Side-chain variants of a minibinder designed against the methylase UbiE

The target was the ubiquinone/menaquinone biosynthesis C-methylase UbiE from Actinomycetes.

Target sequence: MTPEEFLKAFHDNNPGQQSAGAEANPTAEGRTSYEEFADRVGTPERVLDLGCADGALLEVLAGRGAKTLAGVDLSEAELALARRRPALAKADLRQARAQELPFPDASFDAVVSHMAFMLMTDPERVAAEAARVLVPGGALSLAIGGGAVAAEAMELFLDLARPYFEAAERRMPRLGDRRTRTRDGLDEILSPAGFAPVTWDSIVLDLGGTAEHVWETNFSIFYDVVVLDEDQLAKLRREFLDAAGDGRIACGMRINIATAQLRDAATTTVV

Starting binder sequence: GEDEDLEKLTISFFPYFYGGSIALLFTDEDILSMMTKFVQKALAKKGYSTSKKAKKRREKKVKKLFKKLLKELDQ

Here is the predicted structure of the unmutated complex.
């Protein structure tokens, strides 16, 4: 199974699950990661969301005045949910690969992606397509996983999950490109497409809570757990709840927000 | 011996972190930290020392092997 086939199948079987998890774990200020990311995107008039899923980010941007909203995703089930959002009634939502965008040159002021770009194959091709559909001086903004802040729950989960994953007959495909997780790696990917060096910002998500909360909003929705059957997952959940105990267990993650401006020359140099 | 067990454990843990989606959410430093803790715990279960000095020595060896494995992964 290719990475794209895996991601499509996961999201077709579990539509809306990732946005529900994000919405259940607001920042310390009571905001979703979509809202925090949207603040850094600003108020572009014409926006394309790469890996838009069920439209959660696009809905936030619509509420902030974006007039032309477009999104692409591999999952038809996610897009079906996105189309049900009243705020997205006029949005142009397409099943497409980010490596071959179904939009004309210079169609958008901003291209955005929330927790999706790090999963994409051939990120240089994605960057080239983003540059193509952006106007000169437009921006690409990315929210990408930036590491653990408080790892107590994650370490417990991974310690308990290890024998299940070792025994599993199925394996995940290797997803995405590790270079996306660092400033230098991202510049390496984006620079050939004509982007200036990224600006770099971070937010911290508090994913902690009761063991039940952490399990339901984080570990149950990891791509990796699909290799476990229902009985294995139920046993792992029970072991996690027992080992974590009754109190709060710490769990936190940094999200890096990187923005790159497209240089004027890059969008006109197709020969 | 202890160094052979450390090497086997580190090699067995590496695909657990880098064979799926976990590596895309966490830094290499986070993963190294978690792997080191798992290796230390497994060696303690085998009866090797848990002294601060022994743990520091193993941390350096795990880090060196981890960097080698990352180079192989990126090739």
């Amino acid at each position: 199974m290719t990475p794209e086939e895996f991601l499509k199948a996961f999201h077709d079987n579990n539509p809306g699950q990732q946005s529900a998890g994000a919405e259940a774990n607001p920042t310390a200020e009571g905001r979703t990661s979509y809202e925090e990311f949207a603040d850094r995107v600003g108020t572009p008039e014409r926006v394309l969301d790469l890996g838009c899923a069920d439209g959660a980010l696009l809905e936030v941007l619509a509420g902030r005045g974006a007039k032309t909203l477009a999104g692409v995703d591999l999952s038809e089930a996610e897009l079906a949910l996105a189309r049900r959002r009243p705020a997205l009634a006029k949005a142009d939502l397409r099943q497409a690969r980010a490596q071959e965008l179904p939009f004309p040159d210079a169609s958008f002021d901003a291209v955005v992606s929330h927790m999706a770009f790090m999963l994409m194959t051939d990120p240089e091709r994605v960057a080239a397509e983003a540059a193509r559909v952006l106007v000169p001086g437009g921006a690409l903004s990315l929210a990408i996983g930036g590491g653990a802040v408080a790892a107590e729950a994650m370490e417990l989960f991974l310690d308990l999950a290890r024998p299940y994953f070792e025994a599993a007959e199925r394996r995940m495909p290797r997803l995405g490109d590790r270079r996306t997780r660092t400033r230098d790696g991202l510049d390496e990917i984006l620079s050939p497409a004509g982007f200036a060096p990224v600006t770099w910002d971070s937010i911290v998500l508090d994913l902690g809570g009761t063991a039940e909360h952490v399990w339901e909003t984080n570990f149950s929705i990891f791509y990796d757990v699909v290799v476990l059957d229902e009985d294995q997952l139920a046993k792992l959940r029970r072991e996690f709840l027992d080992a974590a105990g009754d109190g709060r267990i710490a769990c936190g993650m940094r999200i890096n927000i990187a923005t790159a401006q497209l240089r004027d020359a890059a969008t006109t140099t197709v020969v | 011996g202890e160094d052979e067990d450390l090497e086997k454990l580190t090699i067995s843990f590496f695909p657990y972190f880098y064979g799926g989606s976990i590596a895309l959410l966490f830094t290499d430093e986070d993963i190294l930290s978690m792997m080191t803790k798992f290796v230390q715990k497994a060696l303690a279960k085998k009866g090797y020392s848990t002294s601060k000095k022994a743990k520091k020595r193993r941390e350096k060896k795990v880090k060196k092997l981890f960097k080698k494995l990352l180079k192989e992964l990126d090739q």

Nothing was tested in the laboratory; all structures and effects on binding were computed predictions.

Trial 1 made Lys37→Arg + Lys41→His in the starting binder, which served as the first template, or best design so far. The lysines, in helix 3, formed salt bridges with target Glu155 and Asp159, respectively. When assessed, the variant was predicted to underperform the template. Arg37 kept its bridge, but His41 made no stable contact, probably because a shorter, mostly uncharged side chain pairs poorly with aspartate.

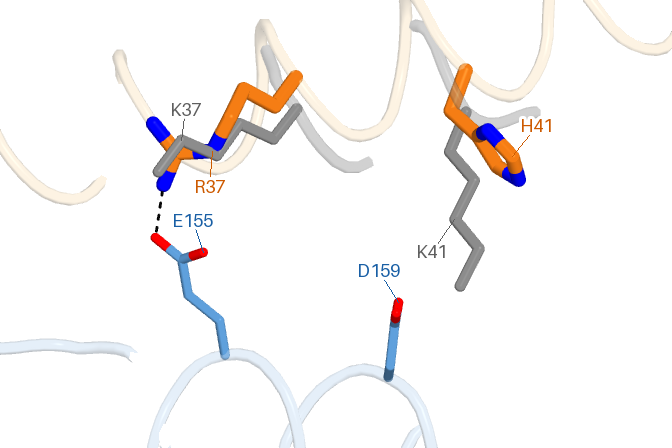
Lys37→Arg + Lys41→His, with old side chains in gray, new ones in orange, and target Glu155 and Asp159 in blue. In every panel, a dashed line is a polar contact in that particular model; the description keeps to bonds found in a majority of the models.

Trial 2 made Thr27→Gln at a loop position that grazed target Gly146, Gly147 and Arg181. For this binder, the change was predicted to be binding-neutral, and it was not kept. Glutamine hydrogen-bonded to the target backbone at Gly146 and Arg181, perhaps gaining only enough to repay the cost of shedding water.

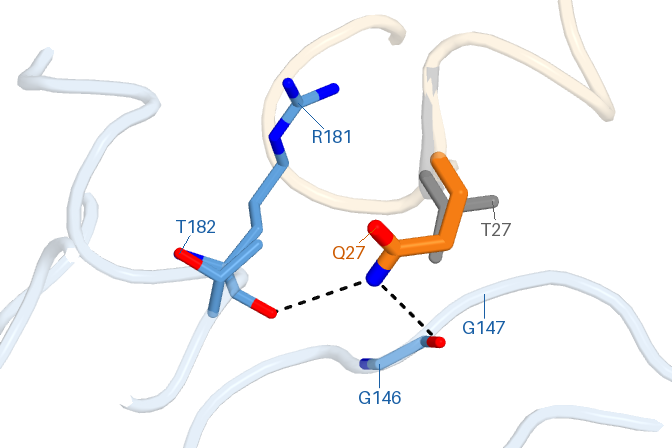
Thr27→Gln beside target Gly146, Gly147 and Arg181.

Trial 3 combined Leu25→Pro + Phe26→Ile. Leu25 lay against target Phe222 and shared a backbone hydrogen bond with Gly147; binder Phe26 contacted target Ala148 and Met154, and its backbone bonded to Arg181. The pair amounted to a downgrade in predicted binding. Pro25 gained hydrophobic contacts, but its backbone bond moved to target Ala148, and binder Ile26 and Asp28 lacked the earlier links to target Arg181. The more restrictive residues may have distorted this turn.

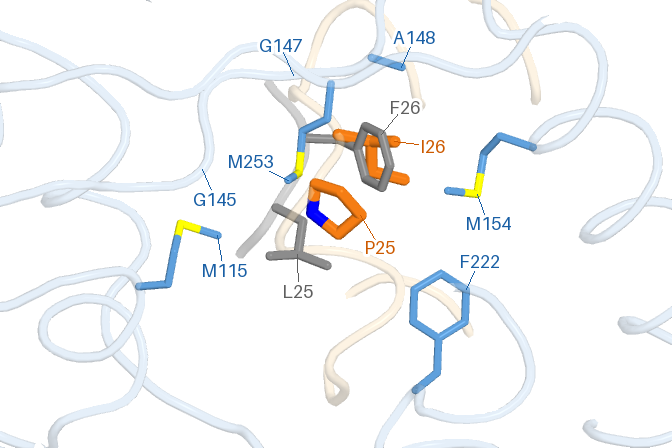
Leu25→Pro + Phe26→Ile among target Gly147, Ala148, Met154 and Phe222.

Trial 4 made Phe26→Leu alone, replacing the ring that rested on target Ala148 and Met154. On assessment, the variant outperformed the template in predicted binding and replaced it. Leu26 gave up that packing but kept the backbone bond to target Arg181, while binder Met34 shifted from target Leu158 to Met154. The smaller side chain may have let its neighbours settle more comfortably.

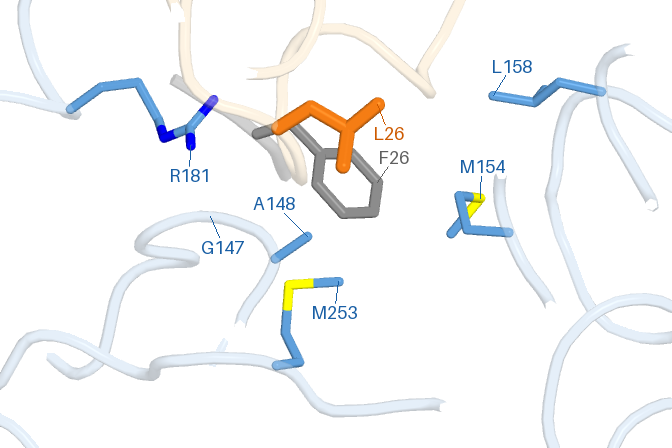
Phe26→Leu near target Ala148, Met154 and Arg181.

Trial 5 introduced Tyr18→Glu + Leu24→Lys. Tyr18 only brushed target Arg178, and Leu24 rested on target Leu175. For this binder, the changes hindered predicted binding. Glu18 remained peripheral, Lys24 lay against target Met115, Met118 and Leu119, and binder Tyr16 lost its hydrogen bonds to the target backbone. Either that loss or a charge in hydrophobic surroundings could have been responsible.

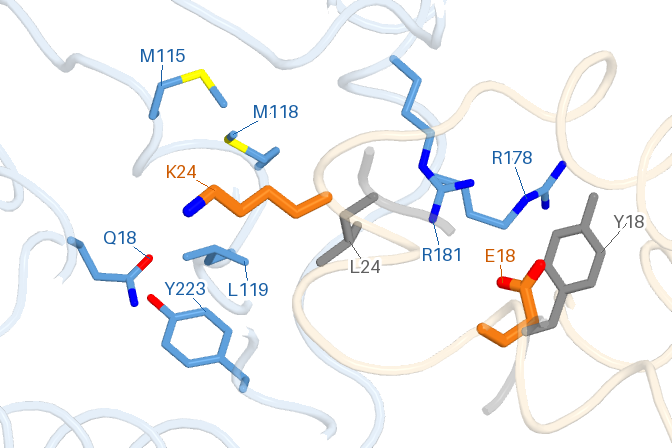
Tyr18→Glu + Leu24→Lys with target Met115, Met118, Leu119 and Arg178.

Trial 6 paired Phe13→Leu + Ile22→Arg. Phe13 leaned on target Arg162, and Ile22 on target Leu158 and Asp224. The pair represented an upgrade to modelled binding and was carried forward. Both new residues preserved the packing, Arg22 added a salt bridge to target Asp224, and binder Ser12 gained a hydrogen bond to target Arg162. These polar links may have helped, but neither change could be credited separately.

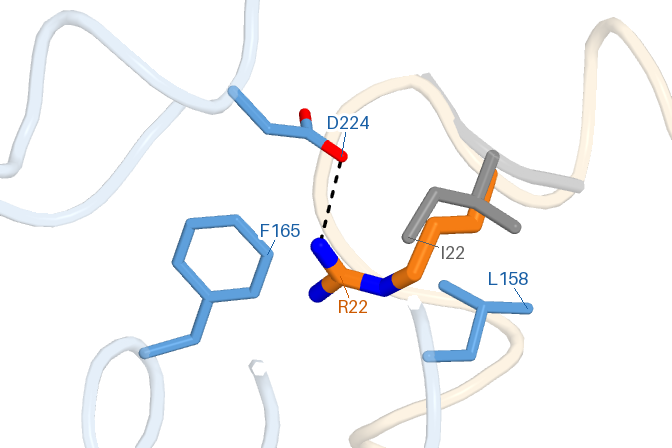
Ile22→Arg beside target Leu158, Phe165 and Asp224.

Trial 7 made Tyr16→Phe + Leu26→Val. Tyr16 nestled against target Leu158, Arg162 and Phe165, hydrogen-bonding to the backbone of Leu158 and Arg162; the backbone of binder Leu26 bonded to target Arg181. Once assessed, the variant was predicted to fall far below the template. Phe16 kept the packing without the hydrogen bonds, and Val26 kept its backbone bond. The missing hydroxyl or valine's branching near the backbone might have contributed.

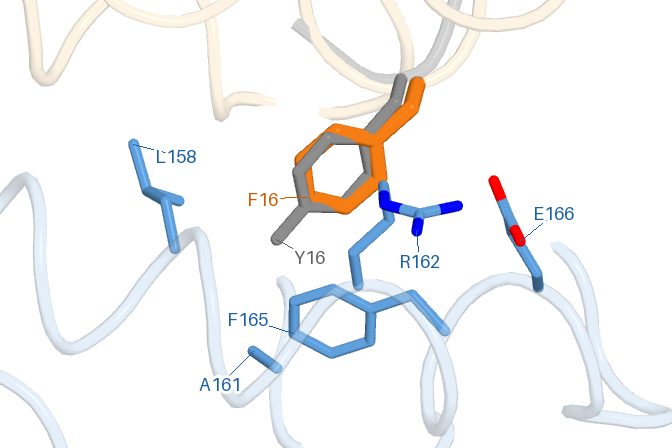
Tyr16→Phe against target Leu158, Arg162 and Phe165.

Trial 8 tested Tyr16→Phe + Leu24→Asn. Tyr16 made the contacts just described, while Leu24 touched target Met118, Leu119 and Leu175 and bonded through its backbone to Arg181. For this binder, the pair was neutral in predicted binding, and the template stood. Phe16 again lost the hydrogen bonds; Asn24 contacted target Leu119 and bonded to the backbone of Leu175. Unless asparagine compensated, the hydroxyl was dispensable, casting suspicion on Val26 in the preceding variant.

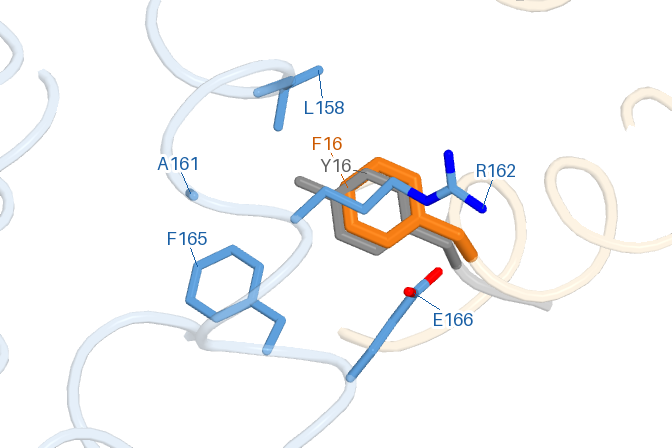
Tyr16→Phe with target Leu158, Ala161, Arg162 and Phe165.

Trial 9 made Tyr16→Met, exchanging the ring beside target Leu158, Arg162 and Phe165 for a flexible chain. This counted as a large downgrade to predicted binding. Met16 still reached target Arg162 and Phe165 but lost Leu158 and the backbone bonds, and binder Ser12 released target Arg162. Comparison with phenylalanine suggested that the ring's shape mattered more than its hydroxyl.

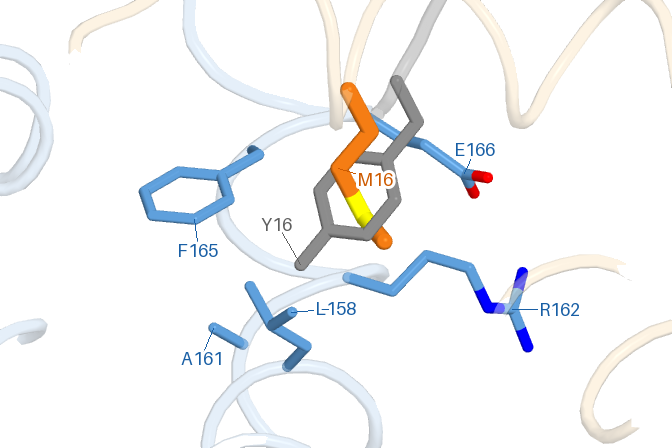
Tyr16→Met beside target Leu158, Arg162 and Phe165.

Trial 10 combined Tyr16→Arg + Leu26→Val, altering the same ring and the loop residue bonded to target Arg181. The assessment put predicted binding far below that of the template. The binder could not be placed reliably, so no contacts could be interpreted. Plausibly, a positive charge beside target Arg162 compounded the loss of the ring and any strain from valine.

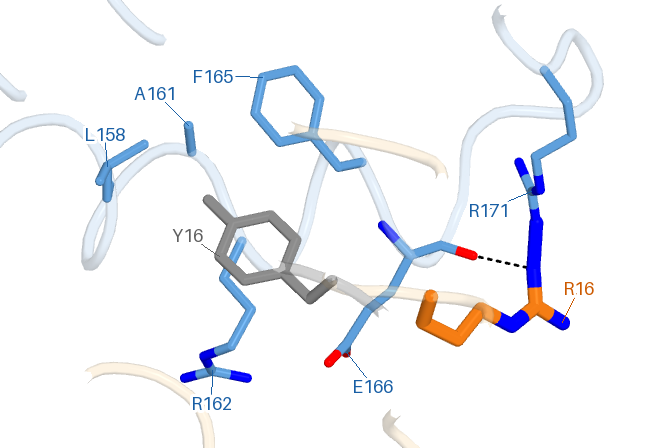
Tyr16→Arg with target Leu158, Arg162, Phe165 and Glu166.

Trial 11 introduced Leu9→Glu + Arg22→Ile. Leu9 had no persistent target contact, whereas Arg22 touched target Leu158 and formed a salt bridge with Asp224. For this binder, the changes helped predicted binding, and both entered the template. Glu9 formed a salt bridge with target Arg162, the restored Ile22 kept the packing without its predecessor's bridge, and binder Leu70 met target Arg178. The new charge pair was a likely contributor, although it was not isolated.

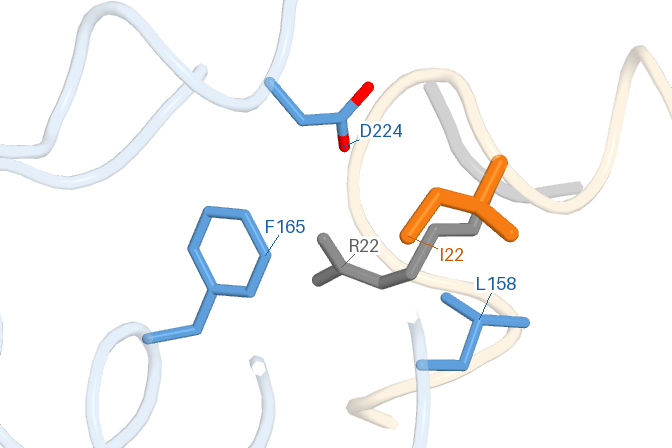
Arg22→Ile near target Leu158, Phe165 and Asp224.

Trial 12 made Gly20→Tyr + Leu70→Ser. Gly20, in a loop, skimmed target Met172 and Asp224, while Leu70, in binder helix 4, lay against target Arg178. The pair was a large downgrade to computed binding. Tyr20 reached target Leu158, Phe165 and Asp224, but Ser70 disengaged. Losing glycine's backbone freedom, leucine's packing or both may have outweighed the added contacts.

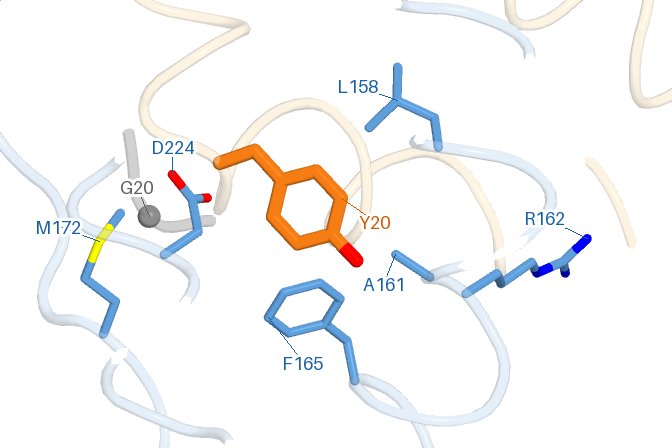
Gly20→Tyr, with the old binder overlaid on the new pose, beside target Leu158, Phe165 and Asp224.

Trial 13 paired Tyr18→Trp + Leu24→Ala. Tyr18 lightly touched target Arg181, and Leu24 contacted target Met118 and Leu175. When assessed, the binder was predicted to underperform the template. Trp18 settled against target Arg178, and Ala24 kept target Met118 but not Leu175. As in trial 5, which altered the same positions, binder Tyr16 shifted from target Leu158 toward Glu166, suggesting an indirect cost.

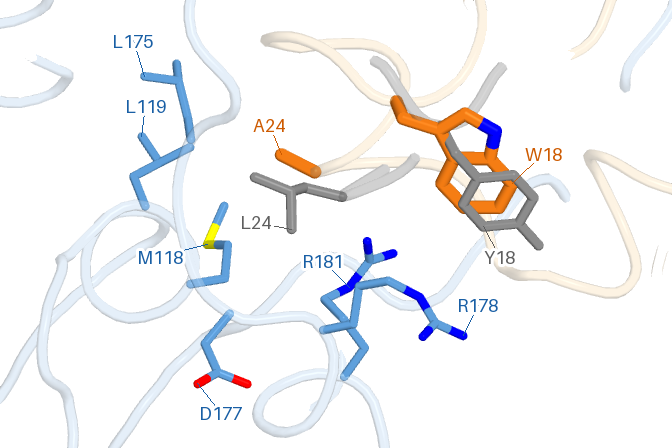
Tyr18→Trp + Leu24→Ala among target Met118, Leu175, Arg178 and Arg181.

Trial 14 made Ala23→Gln at a helix 2 position whose backbone hydrogen-bonded to target Arg181. For this binder, the change left predicted binding about the same and was not adopted. Gln23 kept that bond and added nothing, consistent with a contact that depended little on the side chain.

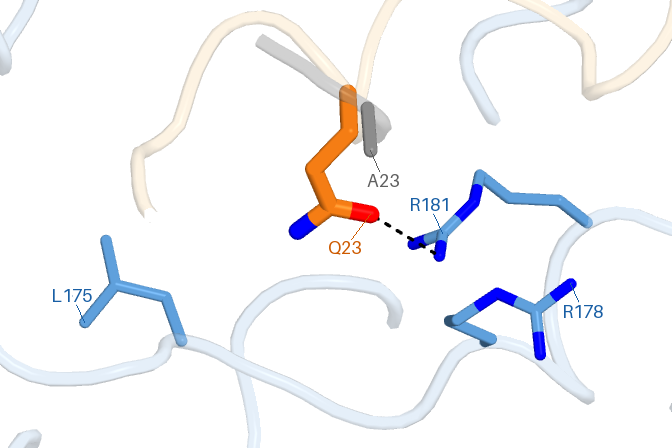
Ala23→Gln near target Leu175, Arg178 and Arg181.

Trial 15 combined Ile22→Leu + Leu25→Ala in helix 2. Ile22 contacted target Leu158 and Asp224, while Leu25 met target Phe222 and the Gly147 backbone. The pair registered as a downgrade to predicted binding. Ala25 kept the backbone bond but lost target Phe222, which binder Leu22 now touched; packing against target Met118 and Arg178 was also lost. Leu22 probably could not make up for the bulk removed at binder position 25.

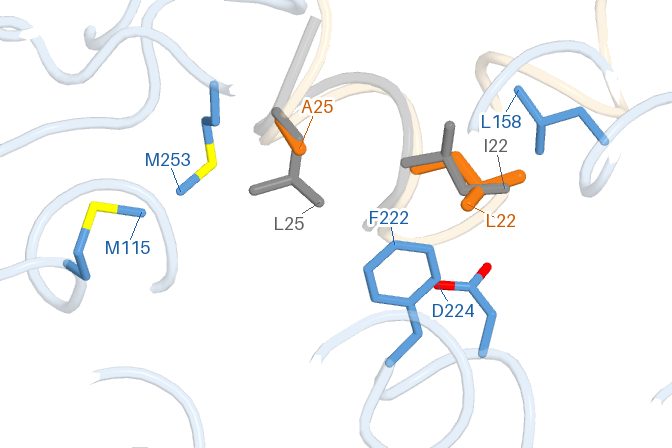
Ile22→Leu + Leu25→Ala with target Leu158, Phe222 and Asp224.

Trial 16 made Phe38→Lys in helix 3, where the ring covered target Leu158 and Asp159. On assessment, predicted binding fell far short of the template's. Lys38 formed a salt bridge with target Asp159, but both it and binder Phe17 lost target Leu158. The charge pair was apparently a poor substitute for hydrophobic packing.

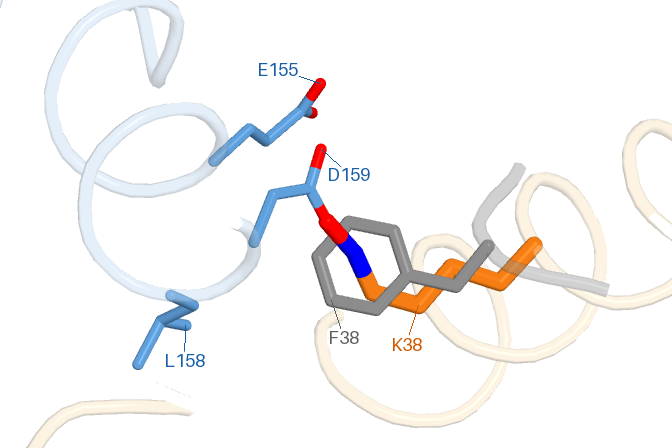
Phe38→Lys beside target Glu155, Leu158 and Asp159.

Trial 17 introduced Asp28→Glu + Met34→Asp. Asp28 formed salt bridges with target Arg178 and Arg181, and Met34 lay across target Met154 and Glu155. For this binder, the changes severely hindered predicted binding. No dependable bound arrangement emerged to explain the result. Aspartate may have been repelled by target Glu155 while also forfeiting methionine's packing, though a cost from binder Glu28 could not be excluded.

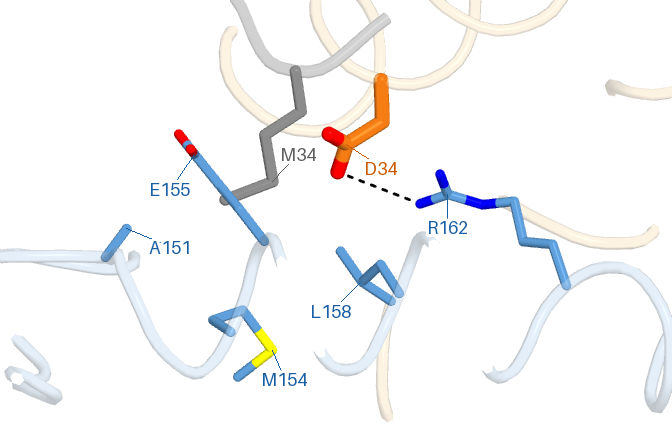
Met34→Asp near target Met154, Glu155 and Leu158.

The best design was that of trial 11, which differed from the start by Leu9→Glu + Phe13→Leu + Phe26→Leu and was predicted to bind far better.

Final binder sequence: GEDEDLEKETISLFPYFYGGSIALLLTDEDILSMMTKFVQKALAKKGYSTSKKAKKRREKKVKKLFKKLLKELDQ

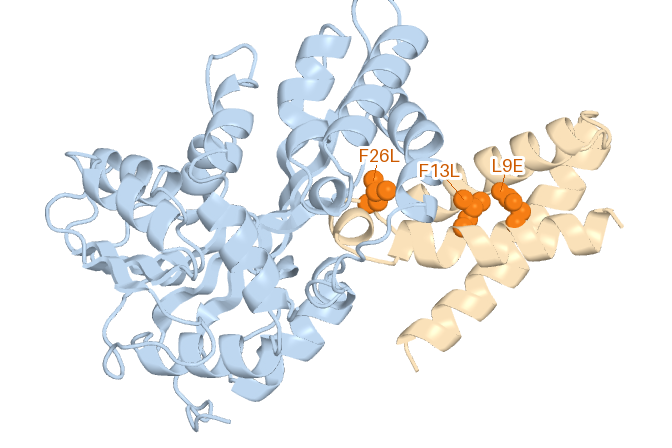
The final complex, with the target in pale blue, the binder in pale orange and side chains differing from the start as orange spheres.

Overall, the predictions favored hydrophobic cover for the target helix bearing Met154, Leu158 and Phe165, supplied by aromatic rings at binder positions 16 and 38 alongside Phe17, Ile22 and Met34. They also favored binder Leu25 against target Phe222, and leucine at binder position 26. Around this core, the preferred design matched charges: binder Glu9 to target Arg162, binder Lys37 and Lys41 to target Glu155 and Asp159, and binder Asp28 to target Arg178 and Arg181. Binder positions 23 and 27 accepted glutamine without benefit.

The clearest changes to avoid were those removing the ring at binder position 16 or 38. Paired changes argued less firmly against histidine at 41, bulk at 20, serine at 70, lysine or alanine at 24, proline or alanine at 25, β-branched residues at 26 and aspartate at 34. Added contacts alone were no assurance of better predicted binding, particularly when they displaced existing packing.